Mutating a minibinder against TusC

The target is the sulfurtransferase complex subunit TusC from Microbulbifer: MPRKSILAICRHAPYGNPLAREGLEAILACAAMDQVPAVLLINDGVFLLLEQDAQQIGEKNLRRNLTALPMFGVETLHLCERSLRERGIDPAQLSLPGTELKLLQNPGAFIGGFDQVLSF

The starting design is an 85-residue minibinder: PNAAAAIAILEVLENVRPENGRETLLDIMETLEENLHDPMHKRARKAVAKARAVIEANPKDSEEKIELAIVVLRTIAEALLAEAQ

Co-folded model of the target and the binder:
Amino acid sequence: MPRKSILAICRHAPYGNPLAREGLEAILACAAMDQVPAVLLINDGVFLLLEQDAQQIGEKNLRRNLTALPMFGVETLHLCERSLRERGIDPAQLSLPGTELKLLQNPGAFIGGFDQVLSF
Amino acid sequence: PNAAAAIAILEVLENVRPENGRETLLDIMETLEENLHDPMHKRARKAVAKARAVIEANPKDSEEKIELAIVVLRTIAEALLAEAQ
Repeated sequence: MPRKSILAICRHAPYGNPLAREGLEAILACAAMDQVPAVLLINDGVFLLLEQDAQQIGEKNLRRNLTALPMFGVETLHLCERSLRERGIDPAQLSLPGTELKLLQNPGAFIGGFDQVLSF
Repeated sequence: PNAAAAIAILEVLENVRPENGRETLLDIMETLEENLHDPMHKRARKAVAKARAVIEANPKDSEEKIELAIVVLRTIAEALLAEAQ
């Protein structure tokens, strides 16, 4: 059977609720089961790539979850360019070891190309 | 995959300390490598191999590398437990 393409969309900032951490954990679990999703950070989800105080609850694990992504074959993160600009985030200042960060101008067209979409 | 084995691995991982957990993690990796033979576990096998390479390449313990290996192994054990249920 043909393998379905999966997109995981992270929409929430890393504090205020557990959705960002739970979304990253779901992405890792999906990849570990040989169903490697594409990943899009949009809206407040772009904040996942900002360096965080290691003493905040969950943020130490959050950075480790991000750096574990390429270990499971998630080697690209797609970033909504508009979401970054609206939040004053300079994409040139963002990096993640082992992972390529790609800017997307048209997230709607990108999203529409996938068989399954999971939103967090 | 054996649910009891996945649970045992998760309990061990919960108690691993970064400063002295290297051998424990290598033991878990060996156990997982012996149990990840299904084609659906290809990514998990590769992730274990990468985690092993990371901690074997550093002759001194690095808390950062140990913590990364813990995340990788916990992710796999949790996926195996979910698969068994």

The site on the target is mostly helical. L28, M33, A68, M71 and F72 form a hydrophobic patch, with charged residues such as D34, K60 and R64 nearby, and the binder meets it with helices 3 and 4. Every structure and binding verdict here comes from computation, not experiment. Each step mutates the baseline, meaning the best design so far. Residues belong to the binder unless labelled as the target's.

Step 1 is V54I/L68N/A79E. V54 grazes target M71, L68 packs against target A68, and A79 rests on target M33. The set is predicted to underperform the baseline by a wide margin. No reliable pose emerges, plausibly because two hydrophobic contacts are handed to polar side chains that are costly to bury.

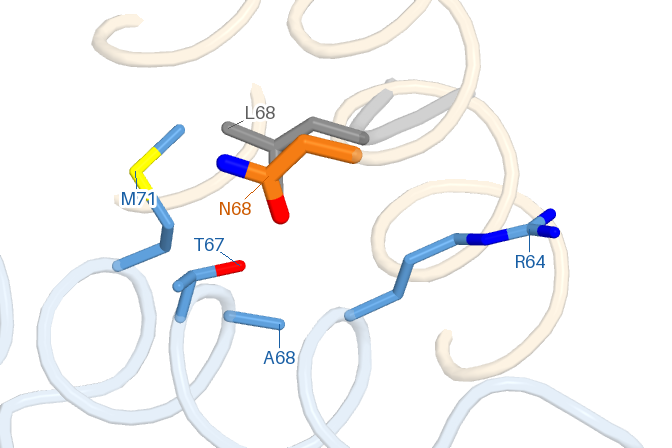
L68N near target R64, T67, A68 and M71, with the old side chain gray, the new one orange and target residues blue. Throughout, dashed lines are the polar contacts of just the one model drawn; the text counts only contacts that most of the models share.

Step 2 is E67D/I76P. E67 forms salt bridges with target K60 and R64, while I76 lies against target F72. As a result of these mutations, much predicted affinity is lost. The model cannot place the binder with confidence. Proline is the likelier cause, since it lacks the backbone NH that helix 4 needs.

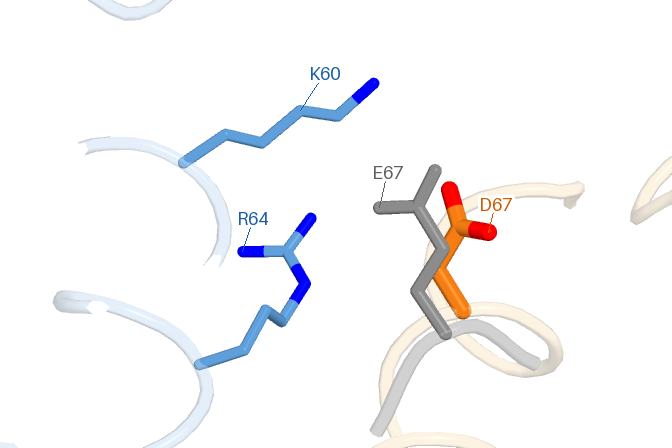
E67D beside target K60 and R64, with the variant laid onto the earlier design's pose.

Step 3 is A47R/A51Q/V71A. A47 sits against target F72, A51 brushes target M71, and V71 lightly touches target R64, N65 and A68. Here, predicted binding gets much worse. The pose becomes uncertain, perhaps because arginine is too long and too charged for the space alanine occupied.

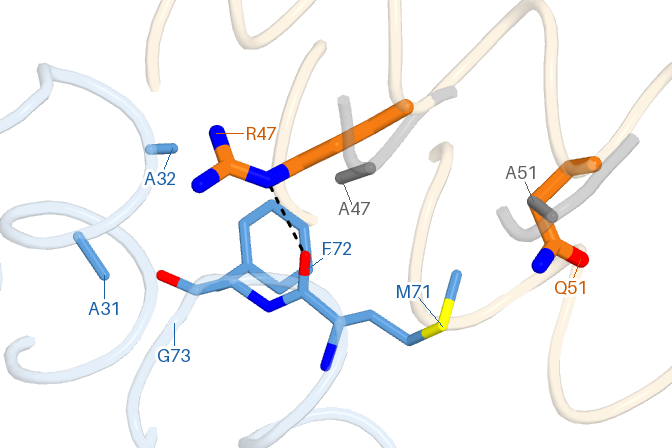
A47R and A51Q near target A31, A32, M71, F72 and G73.

Step 4 is K50E/A51V. K50 hydrogen-bonds to the backbone of target P70 and leans on target M71, which A51 just reaches. Judged against the baseline, the pair confers diminished predicted binding. V51 packs against that methionine, but E50 scarcely touches it and loses the hydrogen bond. R43 also leaves target D34, and V72 leaves target M71, suggesting that the binder has shifted.

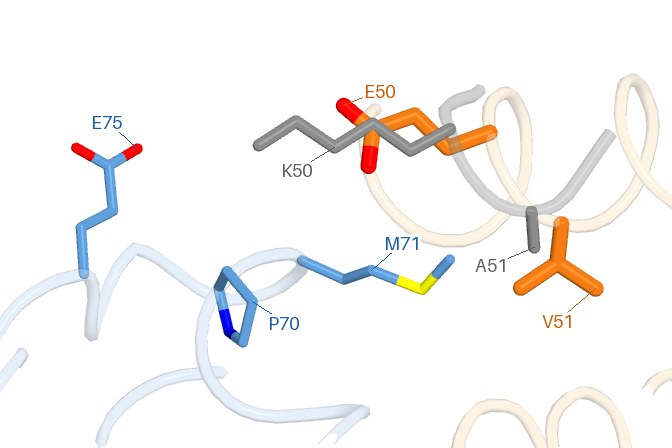
K50E and A51V beside target P70, M71 and E75.

Step 5 is V12R/E34Q, in helices 1 and 2, where neither residue steadily contacts the target. The pair is predicted to outperform the baseline. The new side chains make no steady contact either, so the interface does not explain the gain. Both mutations are carried forward.

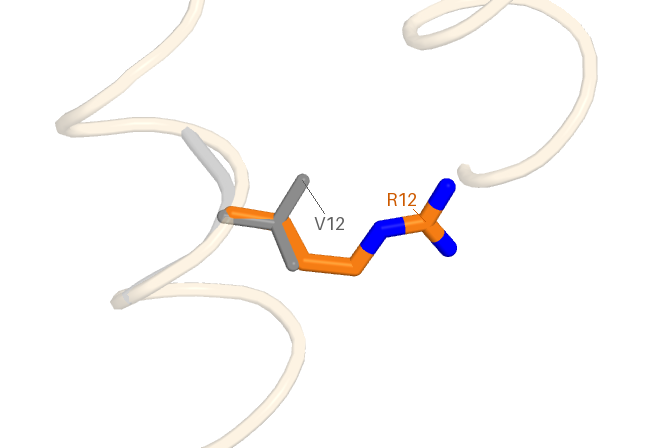
V12R, with no target residue close enough to be drawn.

Step 6 is P39R/V54I/I76F. Loop residue P39 grazes target D34, V54 grazes target M71, and I76 packs against target F72. With these changes, predicted affinity is lost. I54 stays marginal, while R39 and F76 have no steady partner. Residues 41 to 43 gain contacts with target D34, but K50 loses its hydrogen bond. The aromatic ring may not fit where isoleucine did.

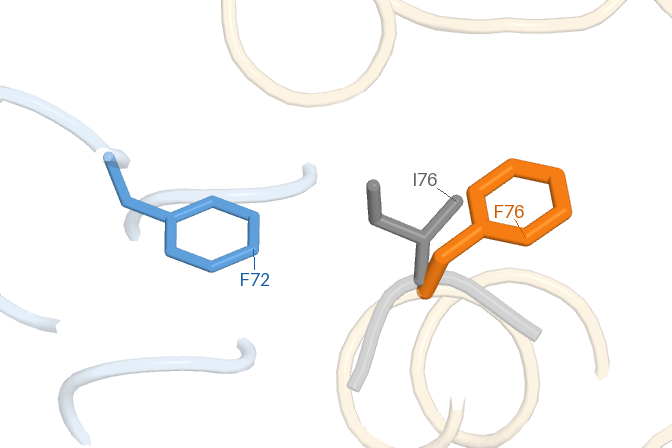
I76F beside target F72.

Step 7 is E67D/I76F. In this baseline E67 packs and pairs with target R64, and I76 meets target F72. Predicted binding gets worse. D67 still touches the arginine but pairs with target K60 instead. F76 again loses its partner, the backbone of residues 41 to 43 bonds to target D34, and K50 and A79 lose their links to target P70 and M33, respectively. The recurring shift points to I76F, though it is not tested alone.

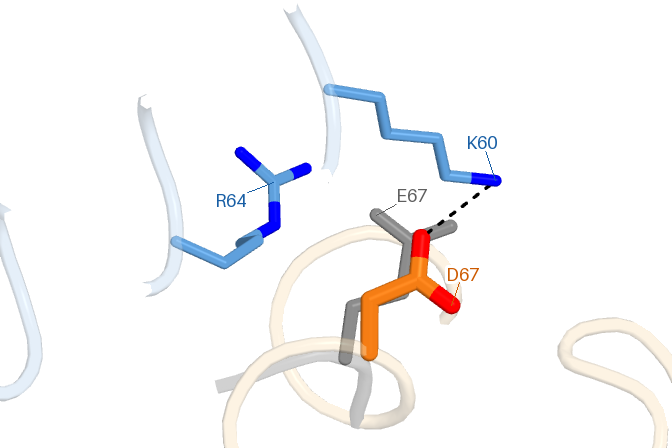
E67D beside target K60 and R64.

Step 8 is R43K/A47M/E67R. R43 lies across target D34, V36 and F72, A47 touches that same phenylalanine, and E67 pairs with target R64. Against the baseline, the set confers greatly diminished predicted binding. No dependable pose is found. Methionine may crowd position 47, and R67 would put a positive charge beside the target's arginine.

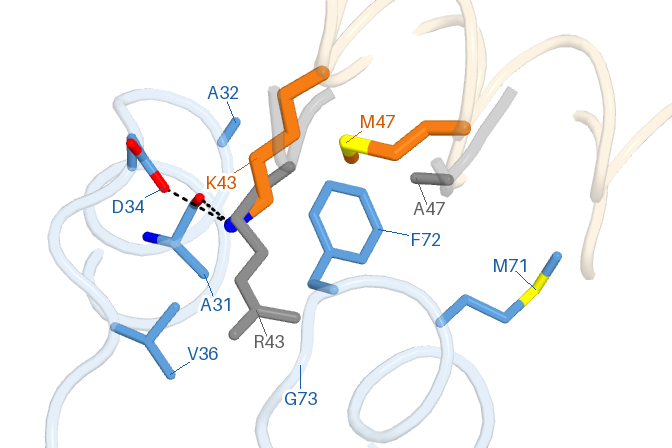
R43K and A47M near target A31, A32, D34, V36, M71, F72 and G73.

Step 9 is A47P/E83K. A47 contacts target F72, and E83 has no steady partner. This pair falls far below the baseline in the prediction. P47 keeps the contact and K83 brushes target M33, but R43 leaves target V36 and K50 loses its hydrogen bond. Proline probably distorts helix 3, which carries both of those residues.

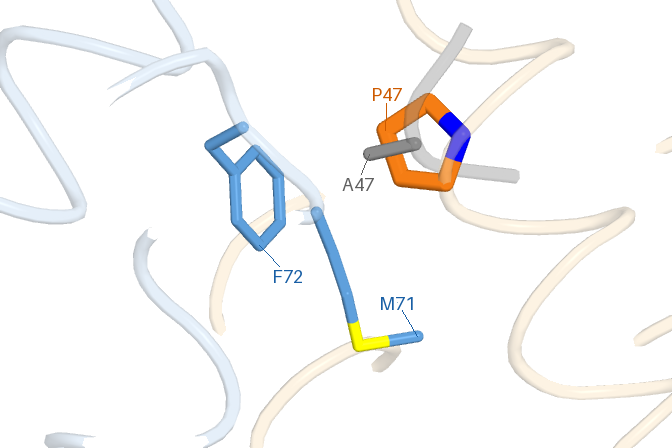
A47P beside target M71 and F72.

Step 10 is M40K/K50E. Loop residue M40 skims target A32, M33 and D34, while K50 bonds to the backbone of target P70 and packs against target M71. Predicted affinity is neither gained nor lost to any clear degree. K40 remains peripheral, E50 keeps the methionine contact, and V71 settles against target N65. The hydrogen bond from position 50 appears dispensable when the packing survives. The baseline stays.

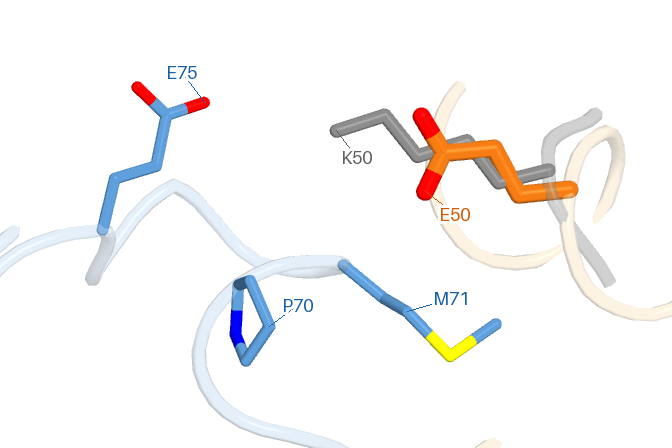
K50E beside target P70, M71 and E75.

Step 11 is K50E/E64R. K50 again starts against target P70 and M71, and E64 packs against target R64. When it comes to this pair, predicted binding gets much worse. E50 and V71 behave as in step 10, but the new arginine hardly touches the target's. Since K50E was tolerated there, repulsion between the two arginines is the likely cause.

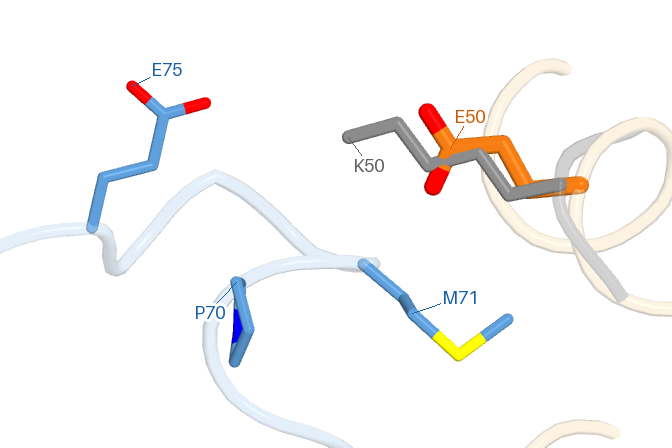
K50E near target P70, M71 and E75.

Step 12 is E64R/L68I/E83S. E64 rests on target R64, L68 covers target T67 and A68, and E83 has no steady contact. Judged against the baseline, predicted binding is sharply diminished. The new arginine only grazes target T67, I68 loses target A68, and S83 stays free, though V71 gains target N65. Charge repulsion and the altered branching at 68 may both contribute.

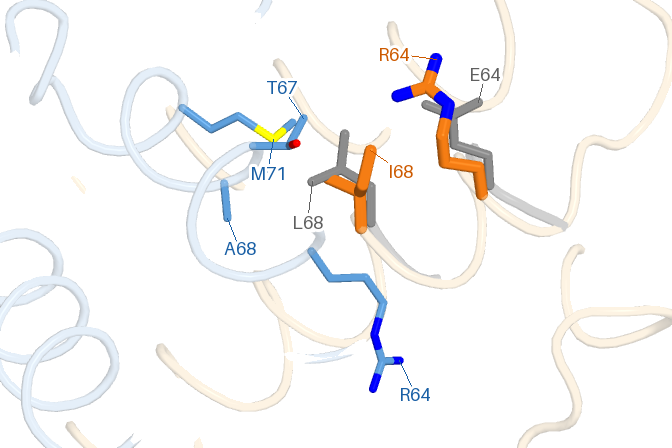
L68I and E64R near target R64, T67, A68 and M71.

Step 13 is A47F/E83D. A47 packs against target F72, while E83 lacks a regular partner. The pair is expected to underperform the baseline badly. The complex has no trustworthy pose, which again suggests little room at position 47, even for a hydrophobic side chain.

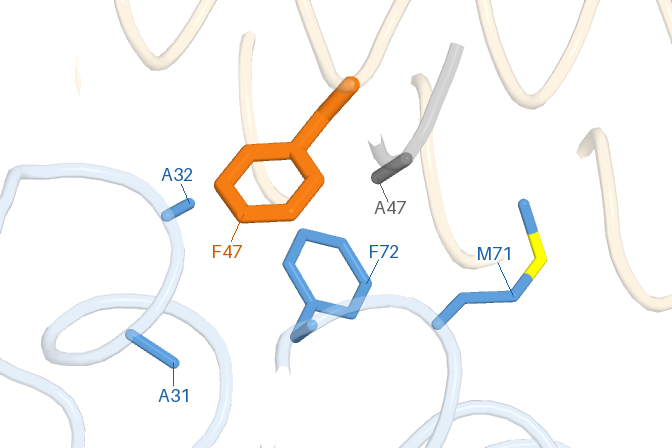
A47F near target A31, A32, M71 and F72.

Step 14 is D38G/A44R/E63R. A44 just touches target A32, and the other two make no steady contact. As a result of these mutations, predicted affinity is gained. R44 donates a hydrogen bond to the backbone of target A32, while G38 and R63 stay uninvolved and A79 loosens from target M33. Arginine's reach to a backbone carbonyl plausibly helps, though the credit cannot be separated. All three join the baseline.

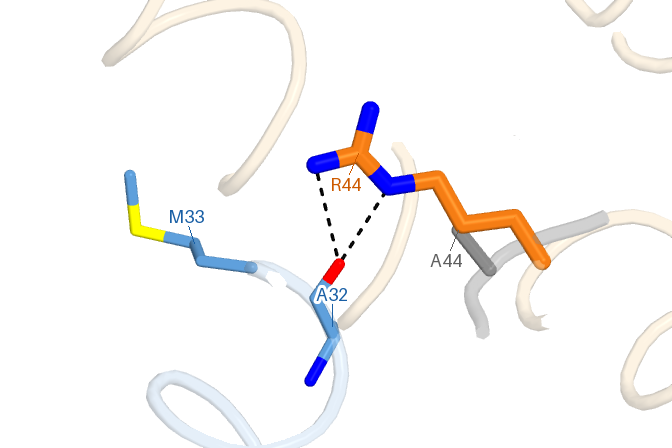
A44R beside target A32 and M33.

Step 15 is K50M/I76Q/A79S. K50 now only packs against target M71, I76 meets target F72, and A79 brushes target A32 and M33. Predicted binding gets far worse. No convincing pose remains. Putting polar glutamine and serine against the hydrophobic patch seems more damaging than methionine at 50.

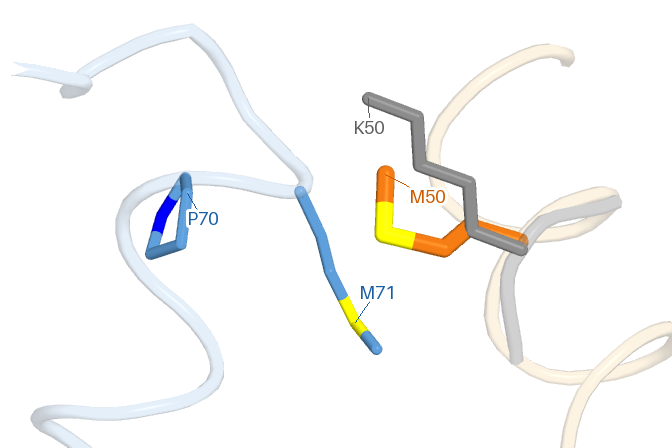
K50M beside target P70 and M71, with the variant laid onto the earlier design's pose.

Step 16 is I7E/K50Q. I7 has no steady target contact, and K50 lies on target M71. The pair confers essentially no change in predicted binding. E7 makes no contact, Q50 preserves the packing, and A47 also reaches the methionine. Position 50 seems to contribute through its carbon chain more than its charge. Neither mutation is kept.

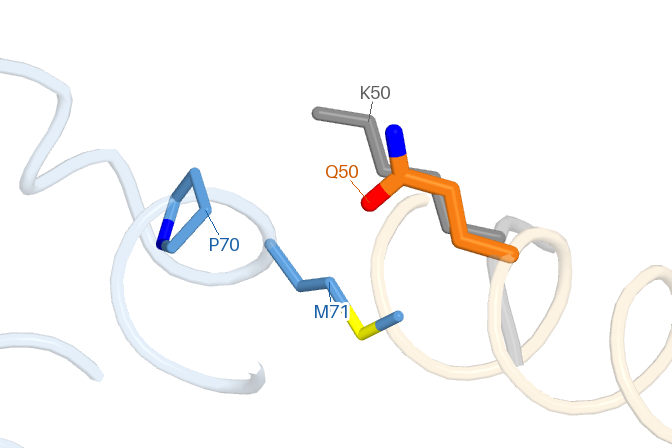
K50Q beside target P70 and M71.

Step 17 is V48L/E78R, in helices 3 and 4. Neither residue steadily touches the target. The pair is predicted to outperform the baseline. R78 forms a salt bridge with target E25, while L48 stays off the interface. A47, V71 and E83 gain packing with target M71, R64 and M33, respectively. Facing an acid with a base in place of another acid is the likeliest benefit, although V48L may contribute. Both are carried forward.

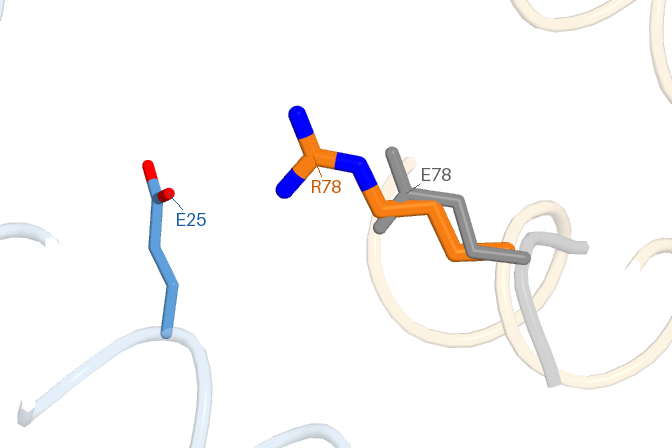
E78R beside target E25.

Step 18 is A47V/L68F. A47 packs against target M71 and F72, and L68 against target T67, A68 and M71. With this pair, a great deal of predicted affinity is lost. Both larger residues keep their partners, but R43 leaves target V36 and F72 and bonds to the backbone of target A31. A82 replaces E83 on target M33. The extra bulk may nudge the helices out of position.

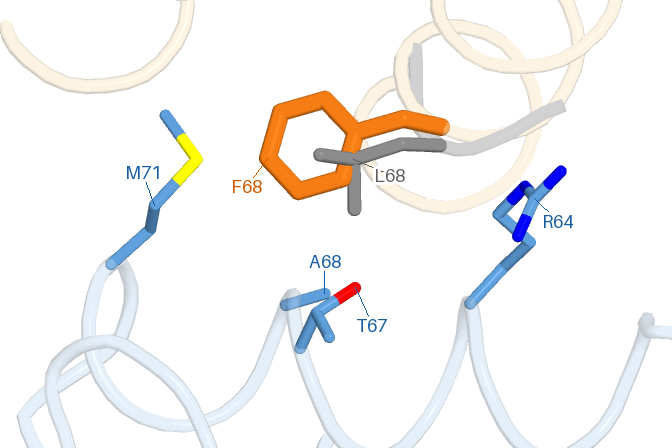
L68F near target R64, T67, A68 and M71.

Step 19 is R43K/E67D. R43 pairs with target D34, packs against target V36 and F72, and hydrogen-bonds to the latter's backbone. E67 packs and pairs with target R64. Predicted binding gets much worse. Both salt bridges survive, but K43 makes none of arginine's other contacts. L68 leaves target M71, V71 leaves target R64, and A82 takes over from E83 at target M33. Charge alone seems insufficient, since lysine lacks arginine's broad, flat guanidinium group.

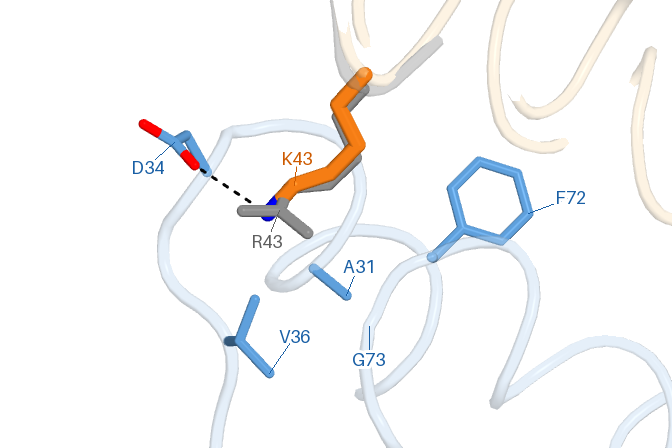
R43K near target A31, D34, V36, F72 and G73.

The best design is the baseline from step 17, carrying V12R/E34Q/D38G/A44R/V48L/E63R/E78R. It is predicted to bind far better than the start, with a confidently modelled interface: PNAAAAIAILERLENVRPENGRETLLDIMETLEQNLHGPMHKRRRKALAKARAVIEANPKDSREKIELAIVVLRTIARALLAEAQ

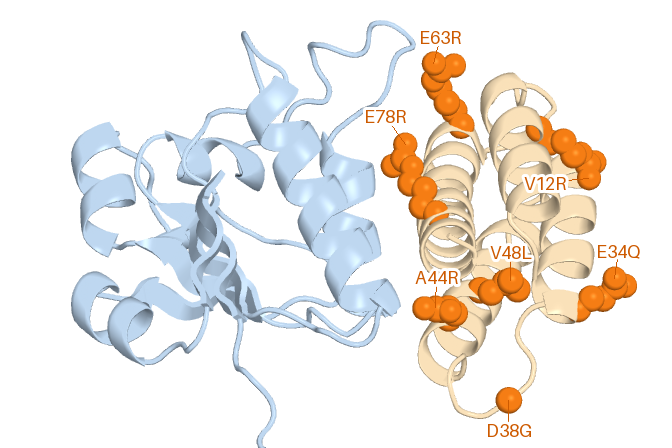
The final complex, with the target pale blue, the binder pale orange and side chains that differ from the start as orange spheres.

For this target, the predictions favor a snug hydrophobic centre. A47, L68, V72, T75 and I76 cover target L28, A68, M71 and F72. Position 47 appears to need a small side chain, with leucine preferred at 68 and isoleucine at 76. Position 50 can take lysine, glutamine or glutamate when packing against target M71 holds.

Around that centre, they favor long polar side chains matched to their partners: arginine at 43 for target D34, V36 and F72, at 44 for the backbone of target A32, and at 78 for target E25, with glutamate at 64 and 67 beside target R64. They disfavor proline in the binding helices, added bulk or polarity in the centre, positive charge facing target R64, and shorter substitutes at 43 and 67. Because mutations always came in groups, these preferences remain inferences.